A tryptophan sat among the helices of the target site, with flexible loop on one side and arginines and glutamates on the other. The target was CheD, a probable chemoreceptor glutamine deamidase from Formivibrio citricus, and the binder was a nanobody, numbered here sequentially along its chain. All structures and changes in binding were predicted, not measured.

Target sequence: MNKRQEQGEAKRGAYLDPRFRLPLISLMPGEFQAGRGETGFTTLLGSCVAACIWDQDTGIGGMNHFLLPDSGDIDPTHAGWAKAARYGDHAMELLINKLIALGARREHLCAKLFGGGAVLAGSTSLIGERNAEFARRYLEIEGIQVMAQDLGGPLARQAYFFPANGEAFVRRITGTNRDLVMREIAFAKQLQQEETQGSVFLF

Starting nanobody: QVQLVESGGGLVQPGGSLRLSCAASRSISGFLVMGWYRQAPGKERESVASHFLGKFIGYADSVKGRFTISRDNAKNTVYLQMNSLKPEDTAVYYCTTLAAKERPDSWGQGTQVTVSS

Here is the predicted structure of the unmutated complex.
Amino acid sequence: MNKRQEQGEAKRGAYLDPRFRLPLISLMPGEFQAGRGETGFTTLLGSCVAACIWDQDTGIGGMNHFLLPDSGDIDPTHAGWAKAARYGDHAMELLINKLIALGARREHLCAKLFGGGAVLAGSTSLIGERNAEFARRYLEIEGIQVMAQDLGGPLARQAYFFPANGEAFVRRITGTNRDLVMREIAFAKQLQQEETQGSVFLF
Amino acid sequence: QVQLVESGGGLVQPGGSLRLSCAASRSISGFLVMGWYRQAPGKERESVASHFLGKFIGYADSVKGRFTISRDNAKNTVYLQMNSLKPEDTAVYYCTTLAAKERPDSWGQGTQVTVSS
């Protein structure tokens, strides 16, 4: 089973958030989760993107948290971009397939998008922009309407999504969040190392 | 699987120009990556130009400033404008694409470009 180079299903249980008075599952970079009840999802975003996707009729929905591997330095033409696109395509596929397995219908899916901020140091601010643009283009191609978005800009975000009614809440975080930046740098390194070790992707 | 047909190759003198076309059998708005490769006789295939998400463009160092990738969504066509051609640009040029959820890239049959006095 090739799970090390893929988005992972979050294993943490829900906690009751006193602000929303509903159960929430927190997602880390590279994780996704979905559900069919009142449970919501939350994640802290720098340059990564969260796609919040739900079936408008059933309230089945979920969230992922992904970052495209940096492909520009390895192959700035076709092959590097193709590898990044395949990773992002798979991240979206895992979430959508889980929704369908739970009973969602593809023609009823909508989305909200958050993140893609210019928070990583040491390179151009294009990393967040590429992540955001990938999510937008993927959903456009798949015919999934983006109902709302808060993408780009210099700020980190805490996103909250409740699929039962499709509500999302976003808190933009002012000031520098060094722990977030270091977490995202570590995740980006992990994605690069997995690529260089010849890992096996899905079949 | 999408069908890709390259055209526009030919014989041209050094310093000349050619425009290659890659016609796709379906809408190119559904492609995540589109690009051009070339392969000269006795050499390995190399990436030349790439278009990611309809917004981000990359070029091989050897063609930067001389070649321009572009696209026409209404015609489902990707172009490679090649200016200031050199004998070193002689190769078969291939168009390649990656659509969402497709595992292998799609490839055209190629078009020959020959730069010679």

The first round paired S29R in CDR1 with L53G in CDR2, and the model suggested far lower affinity than at the start. The binder's Ser29 and Leu53 had both hydrogen-bonded through their backbones to target Arg137, and the leucine had also covered Glu133 and Phe134. No convincing complex emerged. Losing that cover while bringing a positive charge near Arg137 plausibly did the damage.

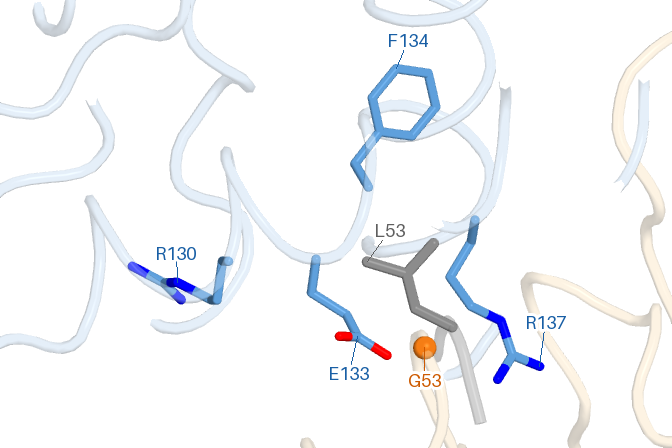
L53G beside target Glu133, Phe134 and Arg137, with the old side chain gray, the new one orange and target residues blue. Here and below, any dashes link polar atoms that lie close in one sampled model; the text counts only contacts that most of the models share.

With S29I and F52M, predicted affinity fell steeply. The binder's Phe52, in CDR2, had rested against target Leu68, Trp81 and Arg130. The variant could not be placed reliably, so neither the flexible methionine nor the branched isoleucine could be singled out.

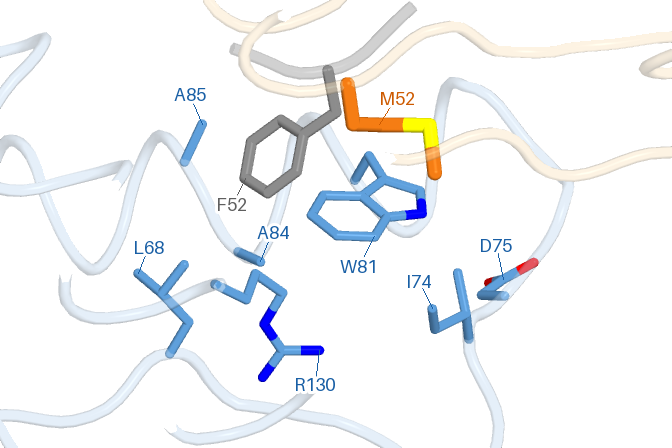
F52M near target Leu68, Trp81 and Arg130.

The model said that G30S in CDR1 and K101R in CDR3 strengthened the interface, and the pair became the running best. Ser30 only brushed target Arg137 and Ile141. Arg101 kept the lysine's salt bridge to target Glu142 and its backbone hydrogen bond to Asp89, while the binder's Ala100 gained contact with target Tyr138. Arginine may have suited this acidic spot better, though the contacts changed little.

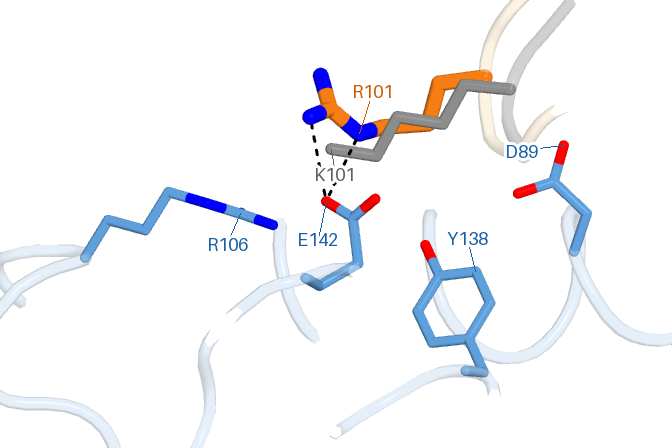
K101R among target Asp89, Arg106, Tyr138 and Glu142.

L98Y and A100L, both in CDR3, seemed to leave predicted affinity intact and were not kept. Tyr98 touched the same target residues as the leucine had: Ala82, Ala85 and Arg86. Leu100 reached beyond Tyr138 to Asp89, Ile141 and Glu142, but the binder's Leu32 lost target Phe134, perhaps cancelling any gain.

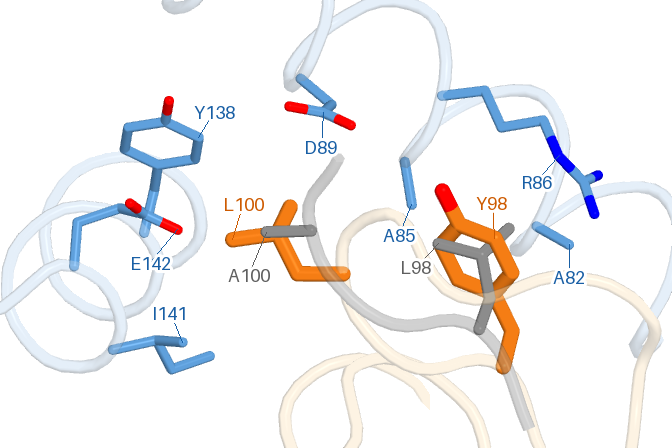
L98Y and A100L against target Ala82, Arg86, Tyr138 and Ile141.

K55T in CDR2 and L98V, compared with the running best, produced tighter modelled binding and were carried forward. Thr55 gave up the lysine's salt bridge to target Glu129 but escaped a like charge at Arg136, which may have been a fair trade. The smaller Val98 retained only Ala82, and framework Ser47 gained a hydrogen bond to target Thr77.

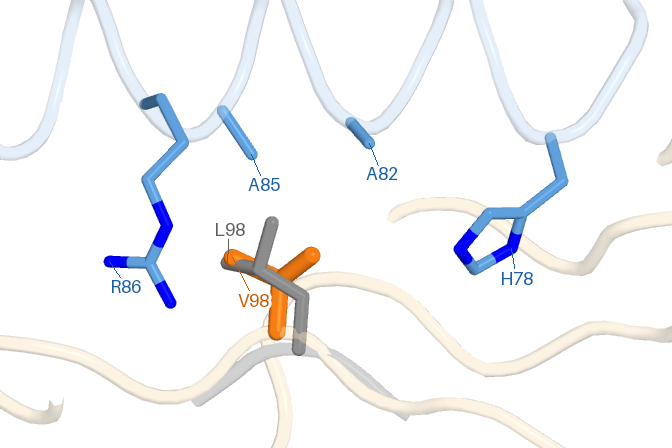
L98V beside target His78, Ala82, Ala85 and Arg86.

When S50N in CDR2 and A99S in CDR3 were made, predicted binding went down. Asn50 hydrogen-bonded to the backbone of target Pro76 instead of His78, and the binder's Ser47 lost its bond to Thr77. Ser99, like the alanine, merely grazed target Asp89, so the longer asparagine disturbing the loop contacts seemed the likelier cause.

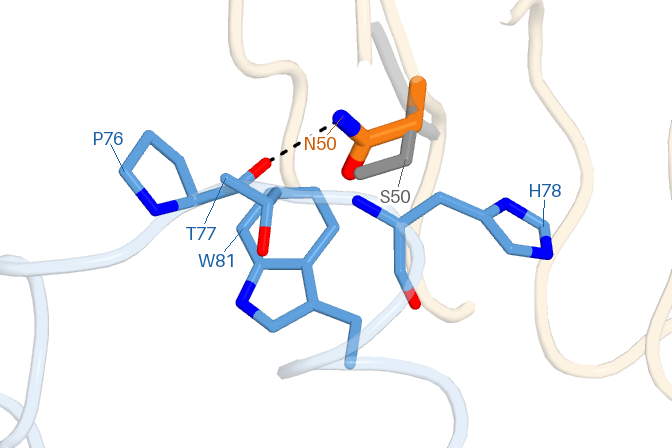
S50N near target Pro76, Thr77, His78 and Trp81.

For I28L in CDR1 with F52L, the model suggested higher affinity, and both joined the running best. Neither residue at binder position 28 made lasting contact. Leu52 touched target Trp81 and Arg130, giving up Leu68, Ala85 and Phe134, and the pose shifted. The binder's Val33 now met target Ala82, and its Ser50 bonded to the Trp81 backbone. The smaller side chain may have allowed this reseating.

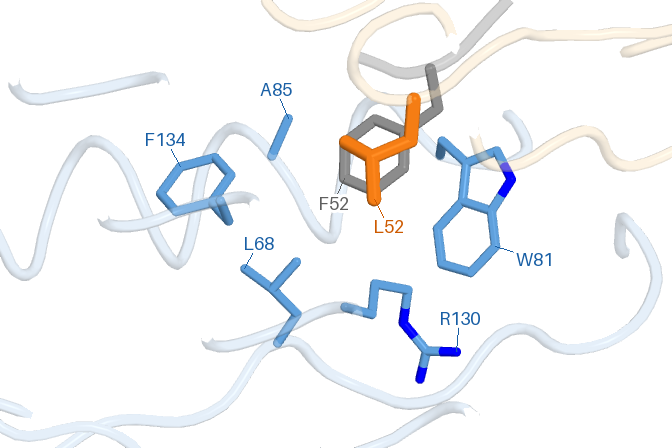
F52L among target Leu68, Trp81, Arg130 and Phe134.

Once the binder carried S29T and L53Q, its expected affinity fell. Thr29 lost the backbone hydrogen bond to target Arg137, and Gln53 scarcely reached that residue, where leucine had lain across Glu133, Phe134 and Arg137. A polar amide was probably poor cover for this partly greasy helix face.

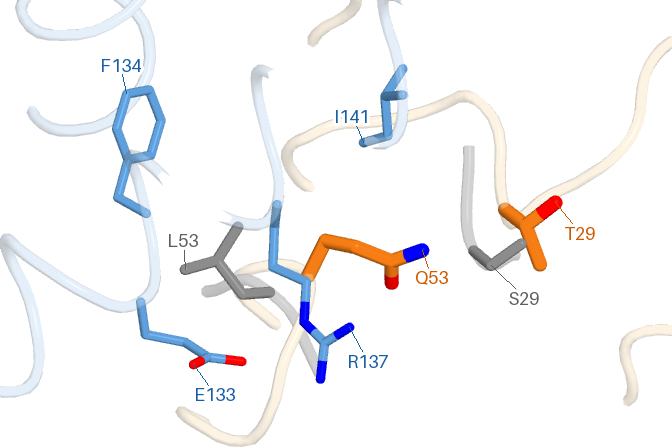
L53Q and S29T near target Glu133, Phe134, Arg137 and Ile141.

A100F and R101W, the model said, weakened the interface severely. No trustworthy pose remained. Tryptophan could not replace the binder arginine's salt bridge to target Glu142, and adjacent aromatic rings probably crowded the space by Tyr138 that Ala100 had occupied.

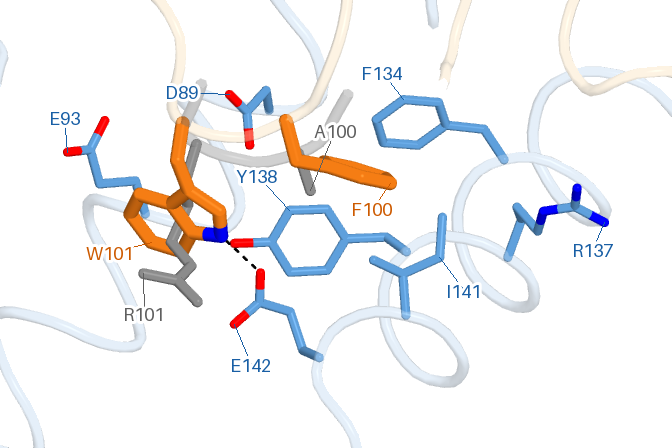
R101W and A100F near target Asp89, Tyr138 and Glu142.

F56Q and Y59L, both in CDR2, seemed to diminish predicted affinity greatly. Phe56 had spanned target Trp81, Arg130 and Glu133, with a backbone hydrogen bond to Trp81, whereas glutamine kept only a contact with the tryptophan. Leu59 lost the tyrosine's backbone pairing with target Ile74, and the pose moved. A flat ring presumably fitted between tryptophan and arginine better than an amide could.

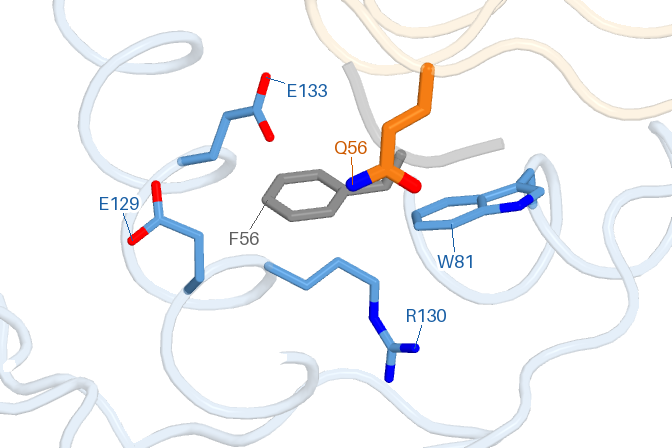
F56Q beside target Trp81, Glu129, Arg130 and Glu133.

F31E in CDR1 and A99G produced much looser modelled binding than the running best. Glu31, like the phenylalanine, hardly touched target Ile141, but Gly99 lost the alanine's backbone hydrogen bond to target Arg86. The nanobody shifted, and its Ser50 and Phe56 lost their bonds to Trp81. Glycine may have slackened CDR3, or the phenylalanine may have been supporting CDR1.

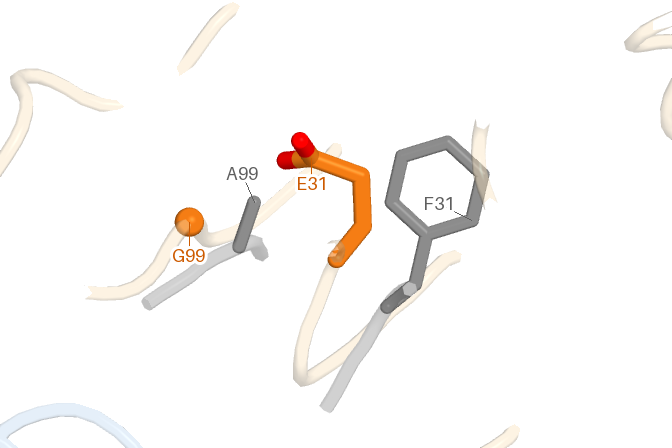
A99G and F31E, with no target residue close enough to be drawn.

With G54P and G58A in CDR2, predicted binding went up, giving a new running best. Pro54 settled on target Glu133, where glycine had made no steady contact, and Ala58 firmed up a glancing contact with Trp81. The backbones of binder Leu28 and Phe31 gained hydrogen bonds to target Arg137, although Leu53 lost Glu133 and Phe134. Replacing the glycines probably stiffened the loop as well.

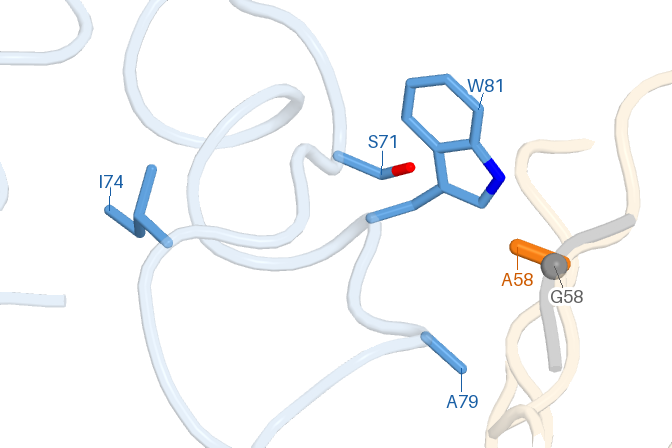
G58A beside target Ser71, Ile74, Ala79 and Trp81.

The model suggested that S29F and A100H left affinity far lower. Both added contacts: Phe29 lay on target Arg137, Glu140 and Ile141, and His100 hydrogen-bonded to Asp89 and Glu142. However, the binder's Leu32 lost Tyr138 and Ile141, and its Leu28 lost the bond to Arg137. The extra bulk may have prised CDR1 out of its seat.

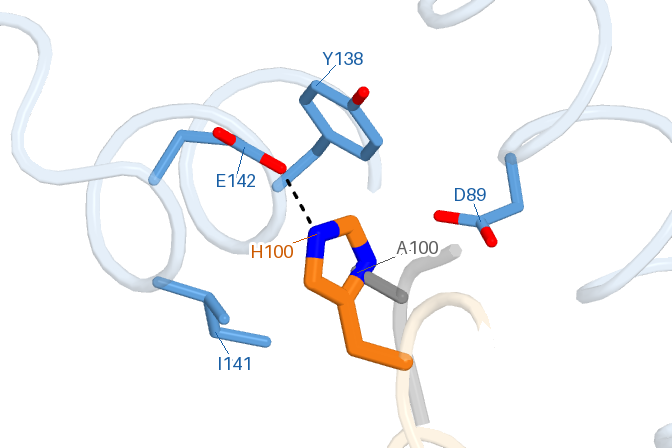
A100H among target Asp89, Tyr138, Ile141 and Glu142.

In a binder carrying A58G and A99P, expected affinity dropped sharply. Gly58 barely reached target Trp81, and Pro99 lost the backbone hydrogen bond to Arg86. Glycine at 58 had been tolerated earlier, so the proline, with its constrained backbone and no amide hydrogen, was the stronger suspect.

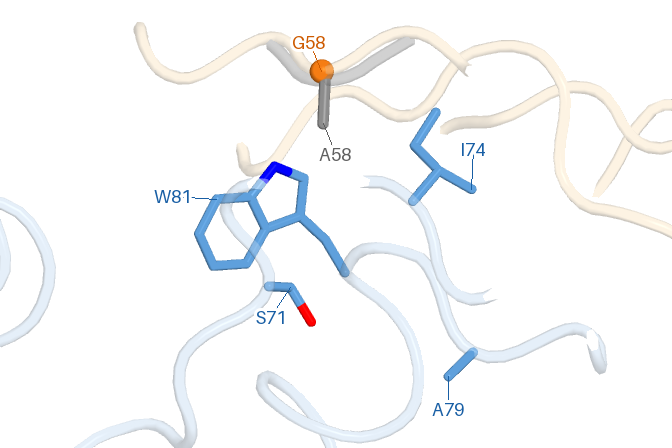
A58G near target Ile74, Ala79 and Trp81.

According to the model, L52F and R101G weakened the interface greatly. Phe52 regained target Leu68 but lost Arg130. Gly101 kept the backbone bond to target Asp89 but had no side chain to pair with Glu142, and the binder's Leu28 and Phe31 let go of Arg137. The missing salt bridge probably mattered, though the returning ring may have contributed.

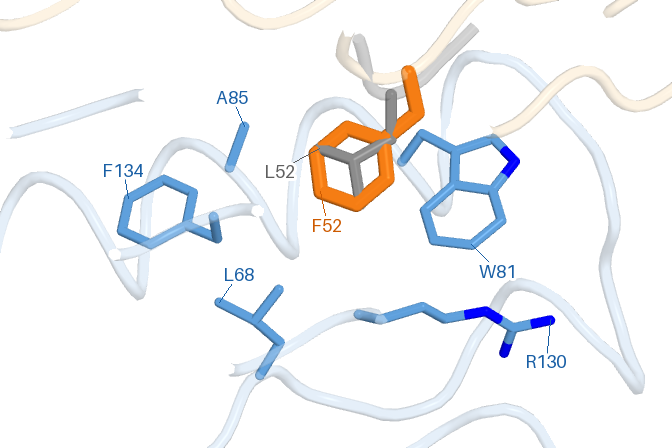
L52F among target Leu68, Trp81, Arg130 and Phe134.

L32E in CDR1 and A58W seemed to diminish predicted affinity drastically, and no credible complex formed. The binder's Leu32 had nestled against target Phe134, Tyr138 and Ile141, a hydrophobic patch ill suited to a carboxylate. Tryptophan was also probably too large for the alanine's place against Trp81.

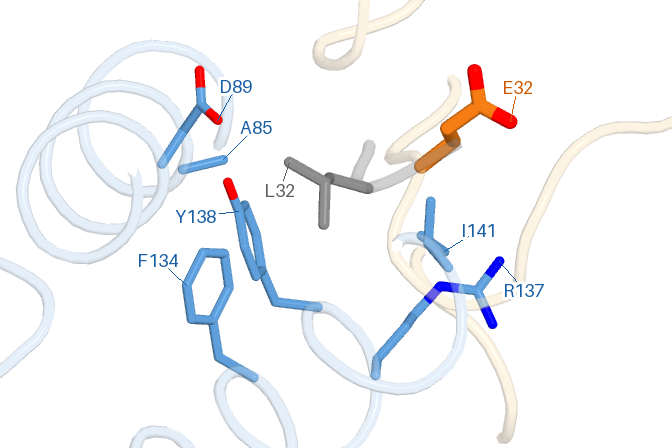
L32E, laid onto the earlier design's pose, near target Phe134, Tyr138 and Ile141.

The best design overall carried I28L, G30S, F52L, G54P, K55T, G58A, L98V and K101R. It had a confidently modelled interface and was predicted to bind far better than the starting nanobody.

Final nanobody: QVQLVESGGGLVQPGGSLRLSCAASRSLSSFLVMGWYRQAPGKERESVASHLLPTFIAYADSVKGRFTISRDNAKNTVYLQMNSLKPEDTAVYYCTTVAARERPDSWGQGTQVTVSS

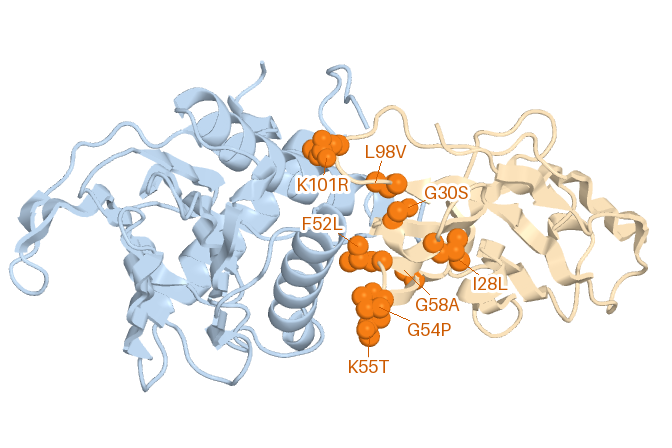
The final complex, with the target pale blue, the binder pale orange and side chains that differ from the start as orange spheres.

Because swaps came in pairs, the preferences at single positions remained inferences. Around target Trp81, the predictions favored a close, mostly nonpolar fit from the binder: valine at 33, serine at 50, leucine at 52, an aromatic ring at 56 and alanine at 58. Along the target helix bearing Glu133, Arg137 and Tyr138, they favored leucines at binder positions 32 and 53, proline at 54 and a small serine at 29, with the CDR1 backbone free to bond to Arg137. In CDR3 they favored alanine at 99, its backbone bonded to target Arg86, and a positive side chain at 101 for Glu142, while the binder's Asp105 paired with Arg86.

The predictions went against designs with larger residues at binder position 29, aromatic rings at 100, glycine or proline at 99, polar replacements at 32, 53 or 56, or no charge at 101. Extra contacts from a bulky side chain brought no predicted gain when Leu32 lost part of its hold on the target's hydrophobic patch.